Fitting a minibinder to an Arabidopsis NYN domain protein

The surface this binder covers is mostly helical, a strip of hydrophobic side chains bordered by acidic and basic ones. It belongs to a NYN domain-containing protein from Arabidopsis, and the binder, a 66-residue miniprotein, lays its first and third helices against it.

Target sequence: MAFEPENLMKASTEVFWYIDDCKVPDDIRPFYAVDNIKSALNKNGYCGRLTITVYGDYESQKNTFKVLRYAGVDIVNRPAGNKDERVAEIIVDVFSWAMNRLGESNLMIISEDFSGVSAFVRAIQKLHYARRCNILLAQPQFASGPILNVIGNQWLWTSLAAGGDPEPKSRYRSPLT

Starting binder: MLDEEERRGLYRLVRRAVRMARDGASRSSIVRFLESFRNSDFSSLFPLLLDFIFDFHDVFSRQRRR

Modelled complex:
Amino acid sequence: MAFEPENLMKASTEVFWYIDDCKVPDDIRPFYAVDNIKSALNKNGYCGRLTITVYGDYESQKNTFKVLRYAGVDIVNRPAGNKDERVAEIIVDVFSWAMNRLGESNLMIISEDFSGVSAFVRAIQKLHYARRCNILLAQPQFASGPILNVIGNQWLWTSLAAGGDPEPKSRYRSPLT
Amino acid sequence: MLDEEERRGLYRLVRRAVRMARDGASRSSIVRFLESFRNSDFSSLFPLLLDFIFDFHDVFSRQRRR
């Protein structure tokens, strides 16, 4: 499914940040990480309303969460869990959000690389095809496999947190169309 | 557009359905669970939710069989 670029520029962007998978890098202050995410999205054409929600264990990172809240990030306290629980939690979070909207949206998931987890891949495919979500990923390593057919862009998490550029698409995309 | 209380209700319902699918509940059990909320403000979303959940259920069933 191809999205019209003008529609993506106006569409809202919802960022789901699972911080226990993707912590603020040690050399970046949390407040600037938020500005860097906003800047990276804007300069890549995602210019609509932006909402960032961070999910993670509040008690183990109180000071970071206080700074993120000050920076305008919505906070959801979620006990640290194993990766299987994280995948299920992500699916619940994004499905419940997607059920309540109409039209095209940009949906960014900042998490561990779950591109090898069948449940995650299927959920992303359903969001893309059935709810017209333009999927953006940010992970500690680039996603691979079938999920690449349905994402619009991806970043290494450390690049996004520094305001950097996404993976160049032309390098690895053409054989799949 | 759902208000805050309705959104929380939808979240809990989606969470329960996803966990039922993950835990191996039958498709008919999930349908009956959703039908118990027929009078909710978000019951018009149930066909879409079932479509999502049943794809997910199939994936978990395959994983459970290894």
């Amino acid at each position: 499914m191809a999205f019209e670029p003008e529609n993506l520029m106006k569409a809202s962007t919802e960022v789901f940040w699972y911080i226990d998978d993707c912590k603020v890098p040690d050399d970046i202050r949390p407040f600037y990480a938020v500005d860097n995410i906003k800047s990276a999205l804007n300069k890549n054409g995602y210019c609509g309303r932006l909402t960032i929600t961070v999910y993670g264990d509040y008690e183990s990172q109180k000071n970071t969460f206080k700074v993120l809240r000050y920076a305008g990030v919505d906070i959801v306290n979620r006990p640290a869990g194993n990766k299987d629980e994280r995948v299920a939690e992500i699916i619940v979070d994004v499905f419940s959000w997607a059920m309540n909207r109409l039209g095209e949206s940009n949906l960014m998931i900042i998490s561990e690389d779950f591109s090898g987890v069948s449940a995650f891949v299927r959920a992303i495919q359903k969001l893309h095809y059935a709810r017209r979500c333009n999927i953006l990923l940010a992970q500690p390593q680039f996603a691979s496999g079938p999920i690449l057919n349905v994402i619009g862009n991806q970043w290494l998490w450390t690049s996004l947190a520094a305001g950097g550029d996404p993976e160049p698409k032309s390098r690895y995309r053409s054989p799949l169309t | 557009m759902l208000d805050e209380e309705e959104r929380r209700g939808l979240y809990r319902l989606v969470r329960r359905a996803v966990r039922m699918a993950r835990d191996g509940a039958s498709r008919s059990s999930i349908v009956r669970f959703l039908e118990s909320f027929r009078n909710s403000d978000f019951s018009s979303l149930f066909p879409l939710l079932l479509d999502f959940i049943f794809d997910f259920h199939d994936v978990f069933s395959r994983q459970r069989r290894r």

Every structure and effect here comes from comparing computer predictions of the interface, not from measurement. Each round mutates the current lead, the best binder so far. Residues named with numbers up to 66 are the binder's, and all higher numbers are the target's.

Round 1 changes aspartate 51 to serine, and predicted affinity holds steady. On helix 3, Asp51 forms a salt bridge with the target's Lys126. Serine hydrogen bonds to the same lysine, which may be enough to compensate. The starting design remains the current lead.

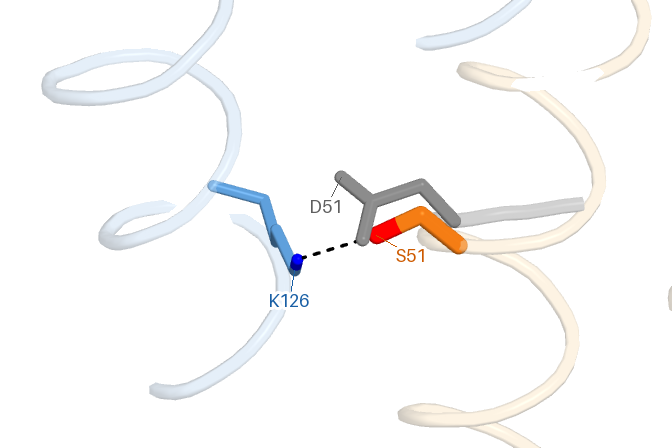
Aspartate 51 to serine, with the old side chain in gray, the new one in orange and the target's Lys126 in blue. In every panel, a dashed line is a polar contact in that particular model; the text goes by what most predictions agree on, which may be fewer bonds.

Round 2 pairs leucine 10 to serine with leucine 49 to arginine. The modelled interaction gets much weaker. Leu49 had rested against the target's Met99, while Leu10, on helix 1, only grazed that area. The variant cannot be placed reliably on the target. Polar replacements may disturb the interface or the binder's own core, and either mutation could be responsible.

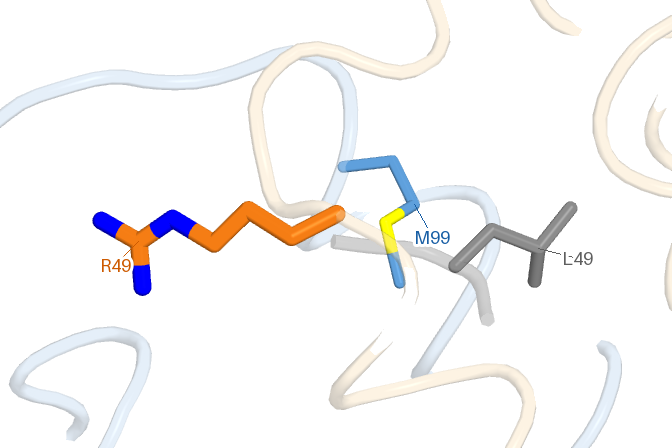
Leucine 49 to arginine near the target's Met99, with the variant overlaid on the earlier pose.

In round 3, phenylalanine 52 goes to asparagine, and predicted affinity falls sharply. From the middle of helix 3, the ring had contacted the target's Phe95, Met99, Lys126 and Arg131. No dependable binding arrangement emerges for the variant, plausibly because a small polar amide is a poor match for so much hydrophobic surface.

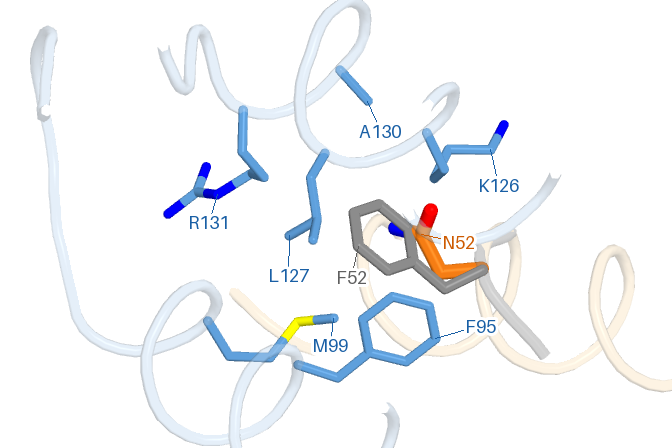
Phenylalanine 52 to asparagine, overlaid on the earlier pose among target residues including Phe95, Met99, Lys126 and Arg131.

Round 4 combines phenylalanine 52 to valine with phenylalanine 56 to leucine, leaving the modelled interaction about as strong as before. Val52 keeps the target's Phe95 and Lys126 but lets go of Met99 and Arg131. Leu56 keeps Ile91 and trades Ala119 for Ala88. Smaller side chains seem acceptable here when they stay hydrophobic, but the pair is not carried forward.

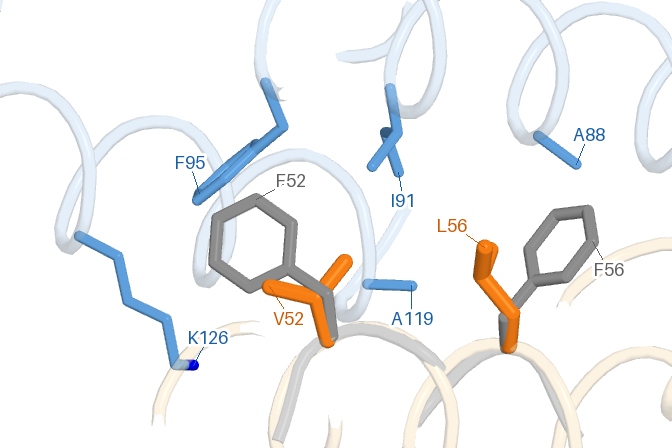
Phenylalanine 52 to valine and phenylalanine 56 to leucine by the target's Ala88, Ile91, Phe95, Ala119 and Lys126, with the old binder overlaid on the new pose.

Round 5 tries leucine 48 to valine with aspartate 55 to asparagine. Predicted affinity drops steeply. Leu48 had lain against the target's Met99 and Arg131, and Asp55 had formed salt bridges with Arg122 and Lys126. Lost reach, lost charge or both could be the cause, but the variant's placement is too uncertain to show its contacts.

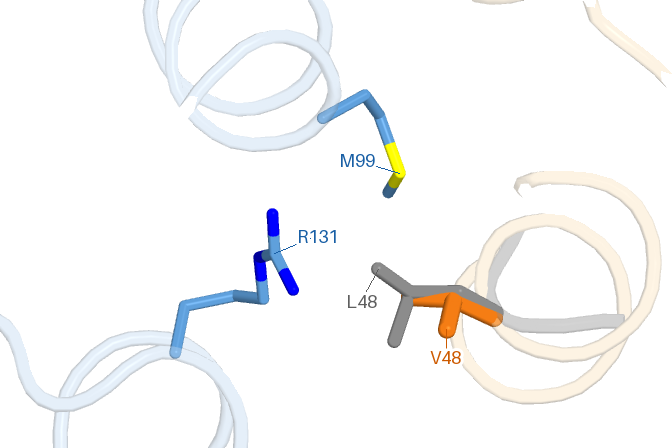
Leucine 48 to valine near the target's Met99 and Arg131, with the variant overlaid on the earlier pose.

Round 6 changes leucine 2 to phenylalanine and valine 59 to tyrosine, and the modelled interaction gets stronger. In the opening loop, Phe2 touches the target's Asn100 and makes a backbone hydrogen bond to it, as leucine did. Val59 had contacted Ser118 and Ala119, whereas the longer tyrosine spans Asp84, Val117 and Ala119 and hydrogen bonds to Asp84. That suggests a role for Tyr59, though neither mutation is tested alone. Both enter the current lead.

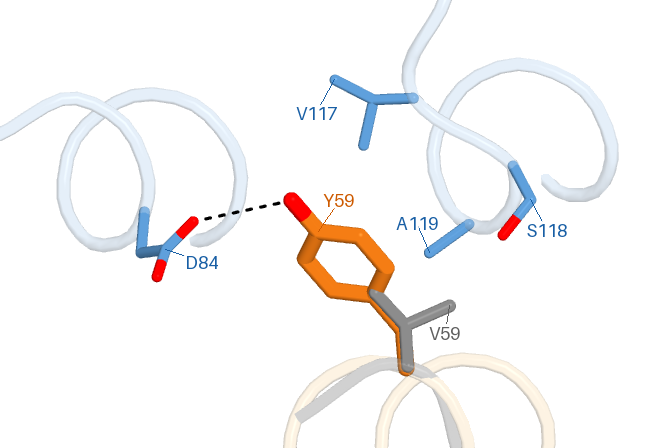
Valine 59 to tyrosine by the target's Asp84, Val117, Ser118 and Ala119, with the old binder overlaid on the new pose.

Round 7 applies aspartate 51 to serine to this new lead, with no real change in predicted affinity. A hydrogen bond again replaces the salt bridge to the target's Lys126, and the lead keeps its aspartate.

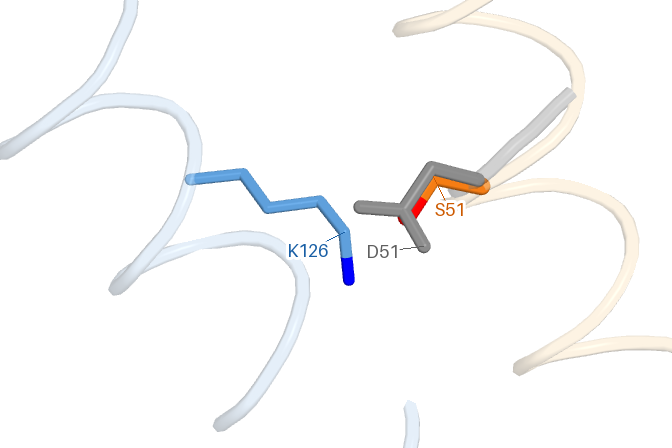
Aspartate 51 to serine beside the target's Lys126.

With valine 14 to leucine in round 8, predicted affinity rises. On helix 1, valine had touched the target's Val92 and Ser96, while leucine retains only Ser96. Some packing elsewhere also disappears, including that of Tyr59 with Ala119, so the contacts do not explain the gain. Leucine's greater preference for helices might contribute. Leu14 joins the current lead.

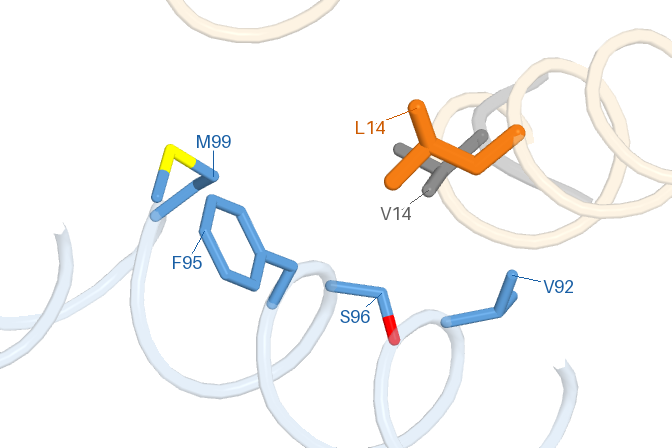
Valine 14 to leucine facing the target's Val92, Phe95, Ser96 and Met99.

Round 9 turns phenylalanine 2 to histidine, and the modelled interaction is essentially unchanged. Histidine gives up the target's Asn100 and finds no lasting partner, while Arg7 picks up Trp97 and Leu14 picks up Val92. The loop contact looks dispensable, or easily offset. Phe2 stays.

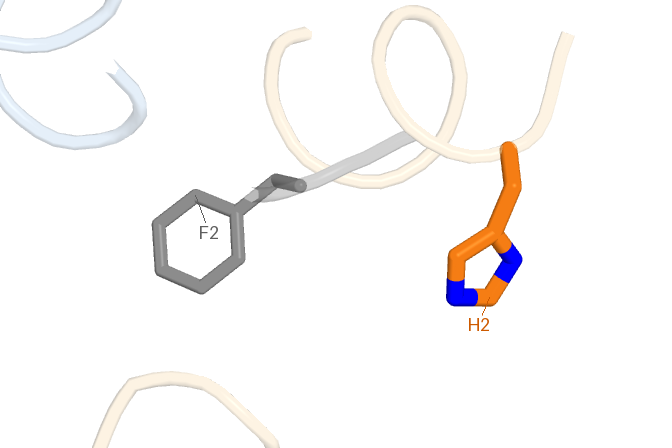
Phenylalanine 2 to histidine, with the old binder overlaid on the new pose and no target residue near enough to draw.

Round 10 brings tyrosine 59 to tryptophan together with phenylalanine 60 to valine. The modelled interaction becomes far weaker. Tryptophan still lies against the target's Asp84 and Val117 and adds Ala119, but the hydrogen bond to Asp84 is gone. Phe60 had covered Asp84 and Ala88, whereas valine only brushes Asp84. Either loss could loosen this end of helix 3.

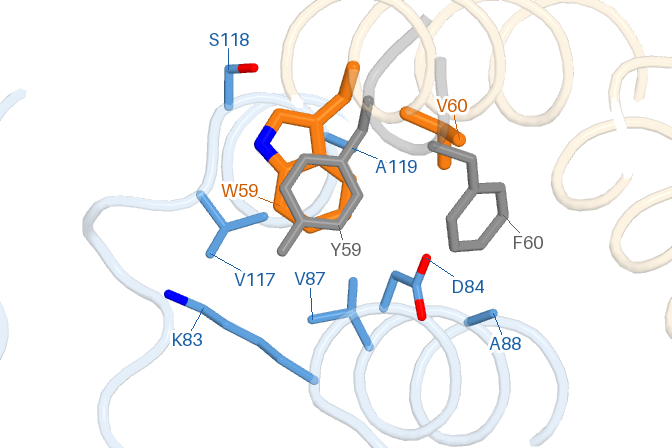
Tyrosine 59 to tryptophan and phenylalanine 60 to valine among target residues including Asp84, Ala88, Val117 and Ala119.

In round 11, phenylalanine 2 goes to tyrosine and phenylalanine 52 to asparagine, and predicted affinity falls. Tyr2 still touches the target's Asn100, without the backbone hydrogen bond. Asn52 keeps Phe95 and hydrogen bonds to Lys126, but loses the contact that Phe52 makes with Ile91 in this lead. Round 3 makes asparagine the likelier cause, although Tyr2 may contribute.

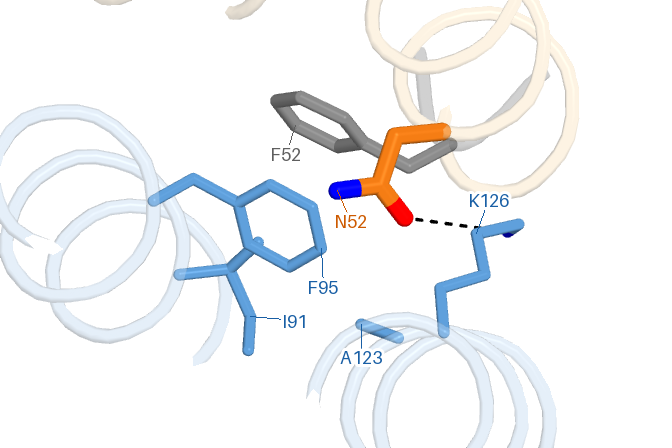
Phenylalanine 52 to asparagine by the target's Ile91, Phe95, Ala123 and Lys126.

Round 12 switches arginine 15 to lysine. Predicted affinity stays level. Both side chains are positive and only skim the target's Val92, so there seems little to gain or lose. Arg15 is retained.

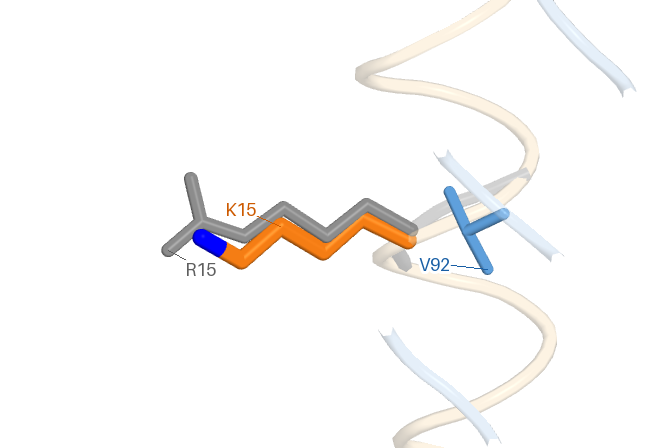
Arginine 15 to lysine near the target's Val92.

Round 13 changes phenylalanine 52 to valine, and the modelled interaction strengthens. Valine holds the target's Phe95 and Lys126 and gives up Ile91. Meanwhile Leu48 reaches Phe95, Leu14 shifts from Ser96 to Val92, and Asp51 loses its salt bridge. A compact hydrophobic residue may let its neighbors settle more closely. The same mutation brought no gain in round 4, but there it came with Leu56 in an earlier design. Val52 becomes part of the current lead.

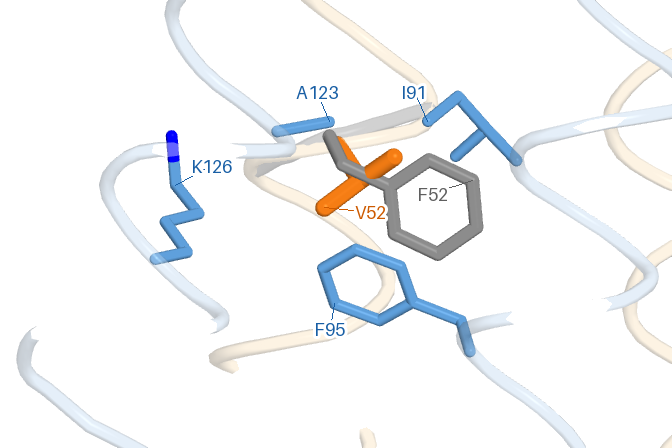
Phenylalanine 52 to valine by the target's Ile91, Phe95, Ala123 and Lys126.

Round 14 couples leucine 45 to lysine with aspartate 51 to glutamate, and predicted affinity hardly moves. Lys45 loses leucine's hold on the target's Met99, while Glu51 leans on Lys126 as aspartate did. New packing of Leu48 with Ala130 and Leu49 with Phe95 may make up the difference. Neither mutation is kept.

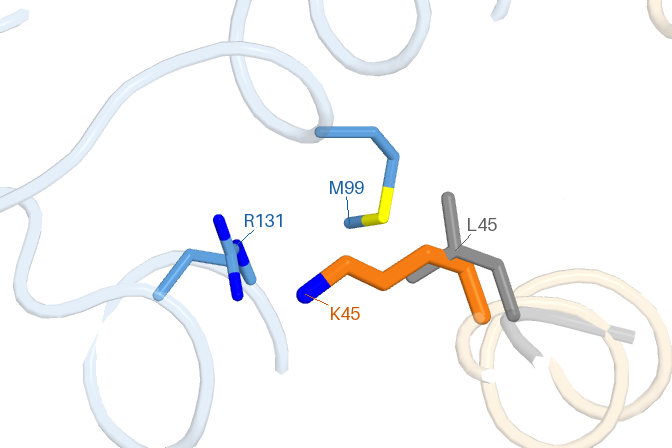
Leucine 45 to lysine near the target's Met99 and Arg131.

Arginine 62 to alanine, in round 15, leaves the modelled interaction much as it was. Near the end of helix 3, arginine only grazes the target's Ser118, and alanine has no consistent partner, so little appears to be lost. The lead is unchanged.

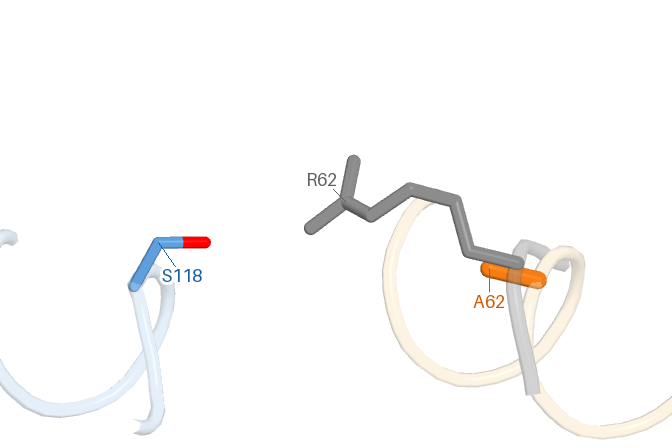
Arginine 62 to alanine near the target's Ser118.

Round 16 returns to aspartate 51 to serine. Predicted affinity is about the same. By now Asp51 rests against the target's Lys126 without a salt bridge. Serine offers hydrogen bonding to that lysine, including through the backbone, but Val52 loses touch with it. Aspartate stays.

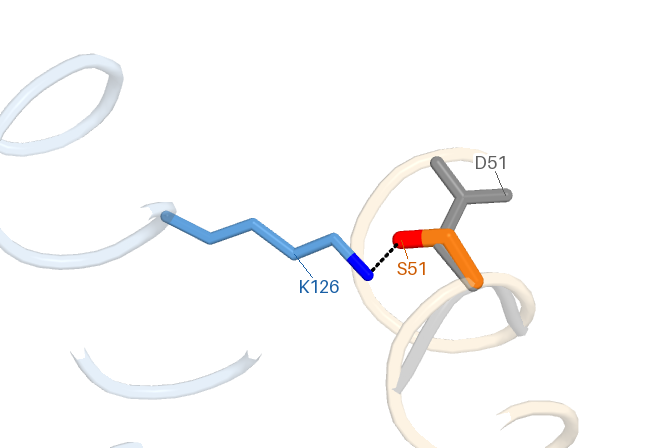
Aspartate 51 to serine next to the target's Lys126.

Round 17 takes leucine 45 to aspartate, and the modelled interaction holds its strength. Aspartate maintains contact with the target's Met99 and adds a salt bridge to Arg131. Elsewhere, Phe2 loses its hydrogen bond to Asn100 and Tyr11 leaves Ser96, which may cancel any benefit. The lead keeps Leu45.

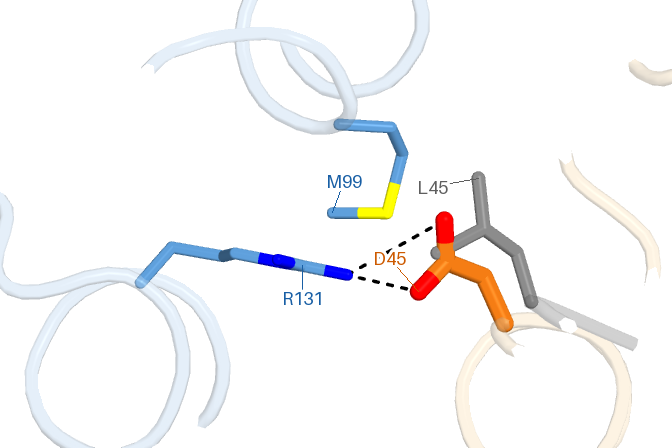
Leucine 45 to aspartate near the target's Met99 and Arg131.

Round 18 changes tyrosine 11 to aspartate, with little effect on predicted affinity. Tyrosine had covered the target's Val92 and Ser96. Aspartate hydrogen bonds to Ser96 but sits near the similarly charged Asp93. Arg15 gains salt bridges to Glu89 and Asp93 while approaching the positive Arg78. Attraction and repulsion may roughly balance, and the mutation is not adopted.

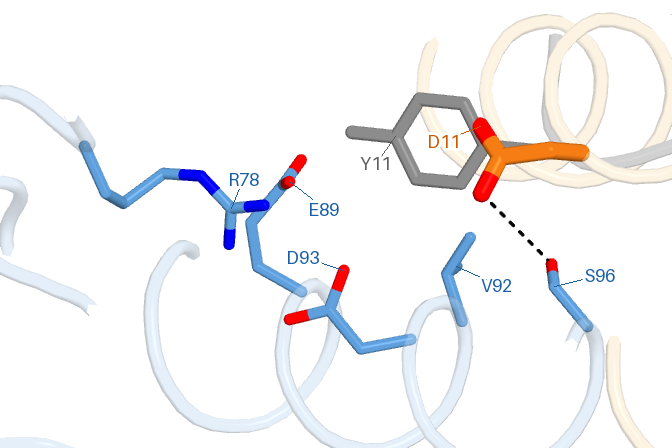
Tyrosine 11 to aspartate among the target's Arg78, Glu89, Val92, Asp93 and Ser96.

The best design overall is the lead from round 13. It carries Phe2, Leu14, Val52 and Tyr59, its interface is modelled with confidence, and its predicted affinity is far above that of the start.

Final binder: MFDEEERRGLYRLLRRAVRMARDGASRSSIVRFLESFRNSDFSSLFPLLLDVIFDFHDYFSRQRRR

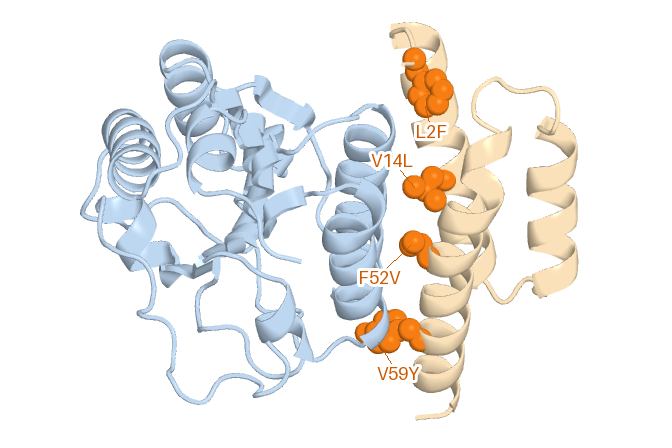
The final complex, with the target in pale blue, the binder in pale orange and the side chains that differ from the start as orange spheres.

For this target, the predictions favor a hydrophobic face on helix 3. Leu48 and Val52 meet the target's Phe95 and Lys126, and Phe56 covers Val87, Ala88, Ile91 and Ala119. At position 52, compact valine outdoes phenylalanine in the later design, while polar asparagine fares badly. Helix 1 supports this face around the target's Val92, with leucine preferred over valine at position 14.

Around that center, the favored design keeps a negative Asp55 beside the target's Arg122 and Lys126, a hydrogen-bonding Tyr59 at Asp84, and a bulky Phe60 over Asp84 and Ala88, though the evidence for each comes from paired mutations. Positions 2, 11, 15, 45, 51 and 62 each tolerate substitution, and extra polar contacts there bring no clear predicted gain. The changes to avoid are asparagine at 52, polar or charged replacements for Leu10 and Leu49 together, shortening Leu48 while neutralizing Asp55, and swapping Tyr59 for tryptophan while shrinking Phe60.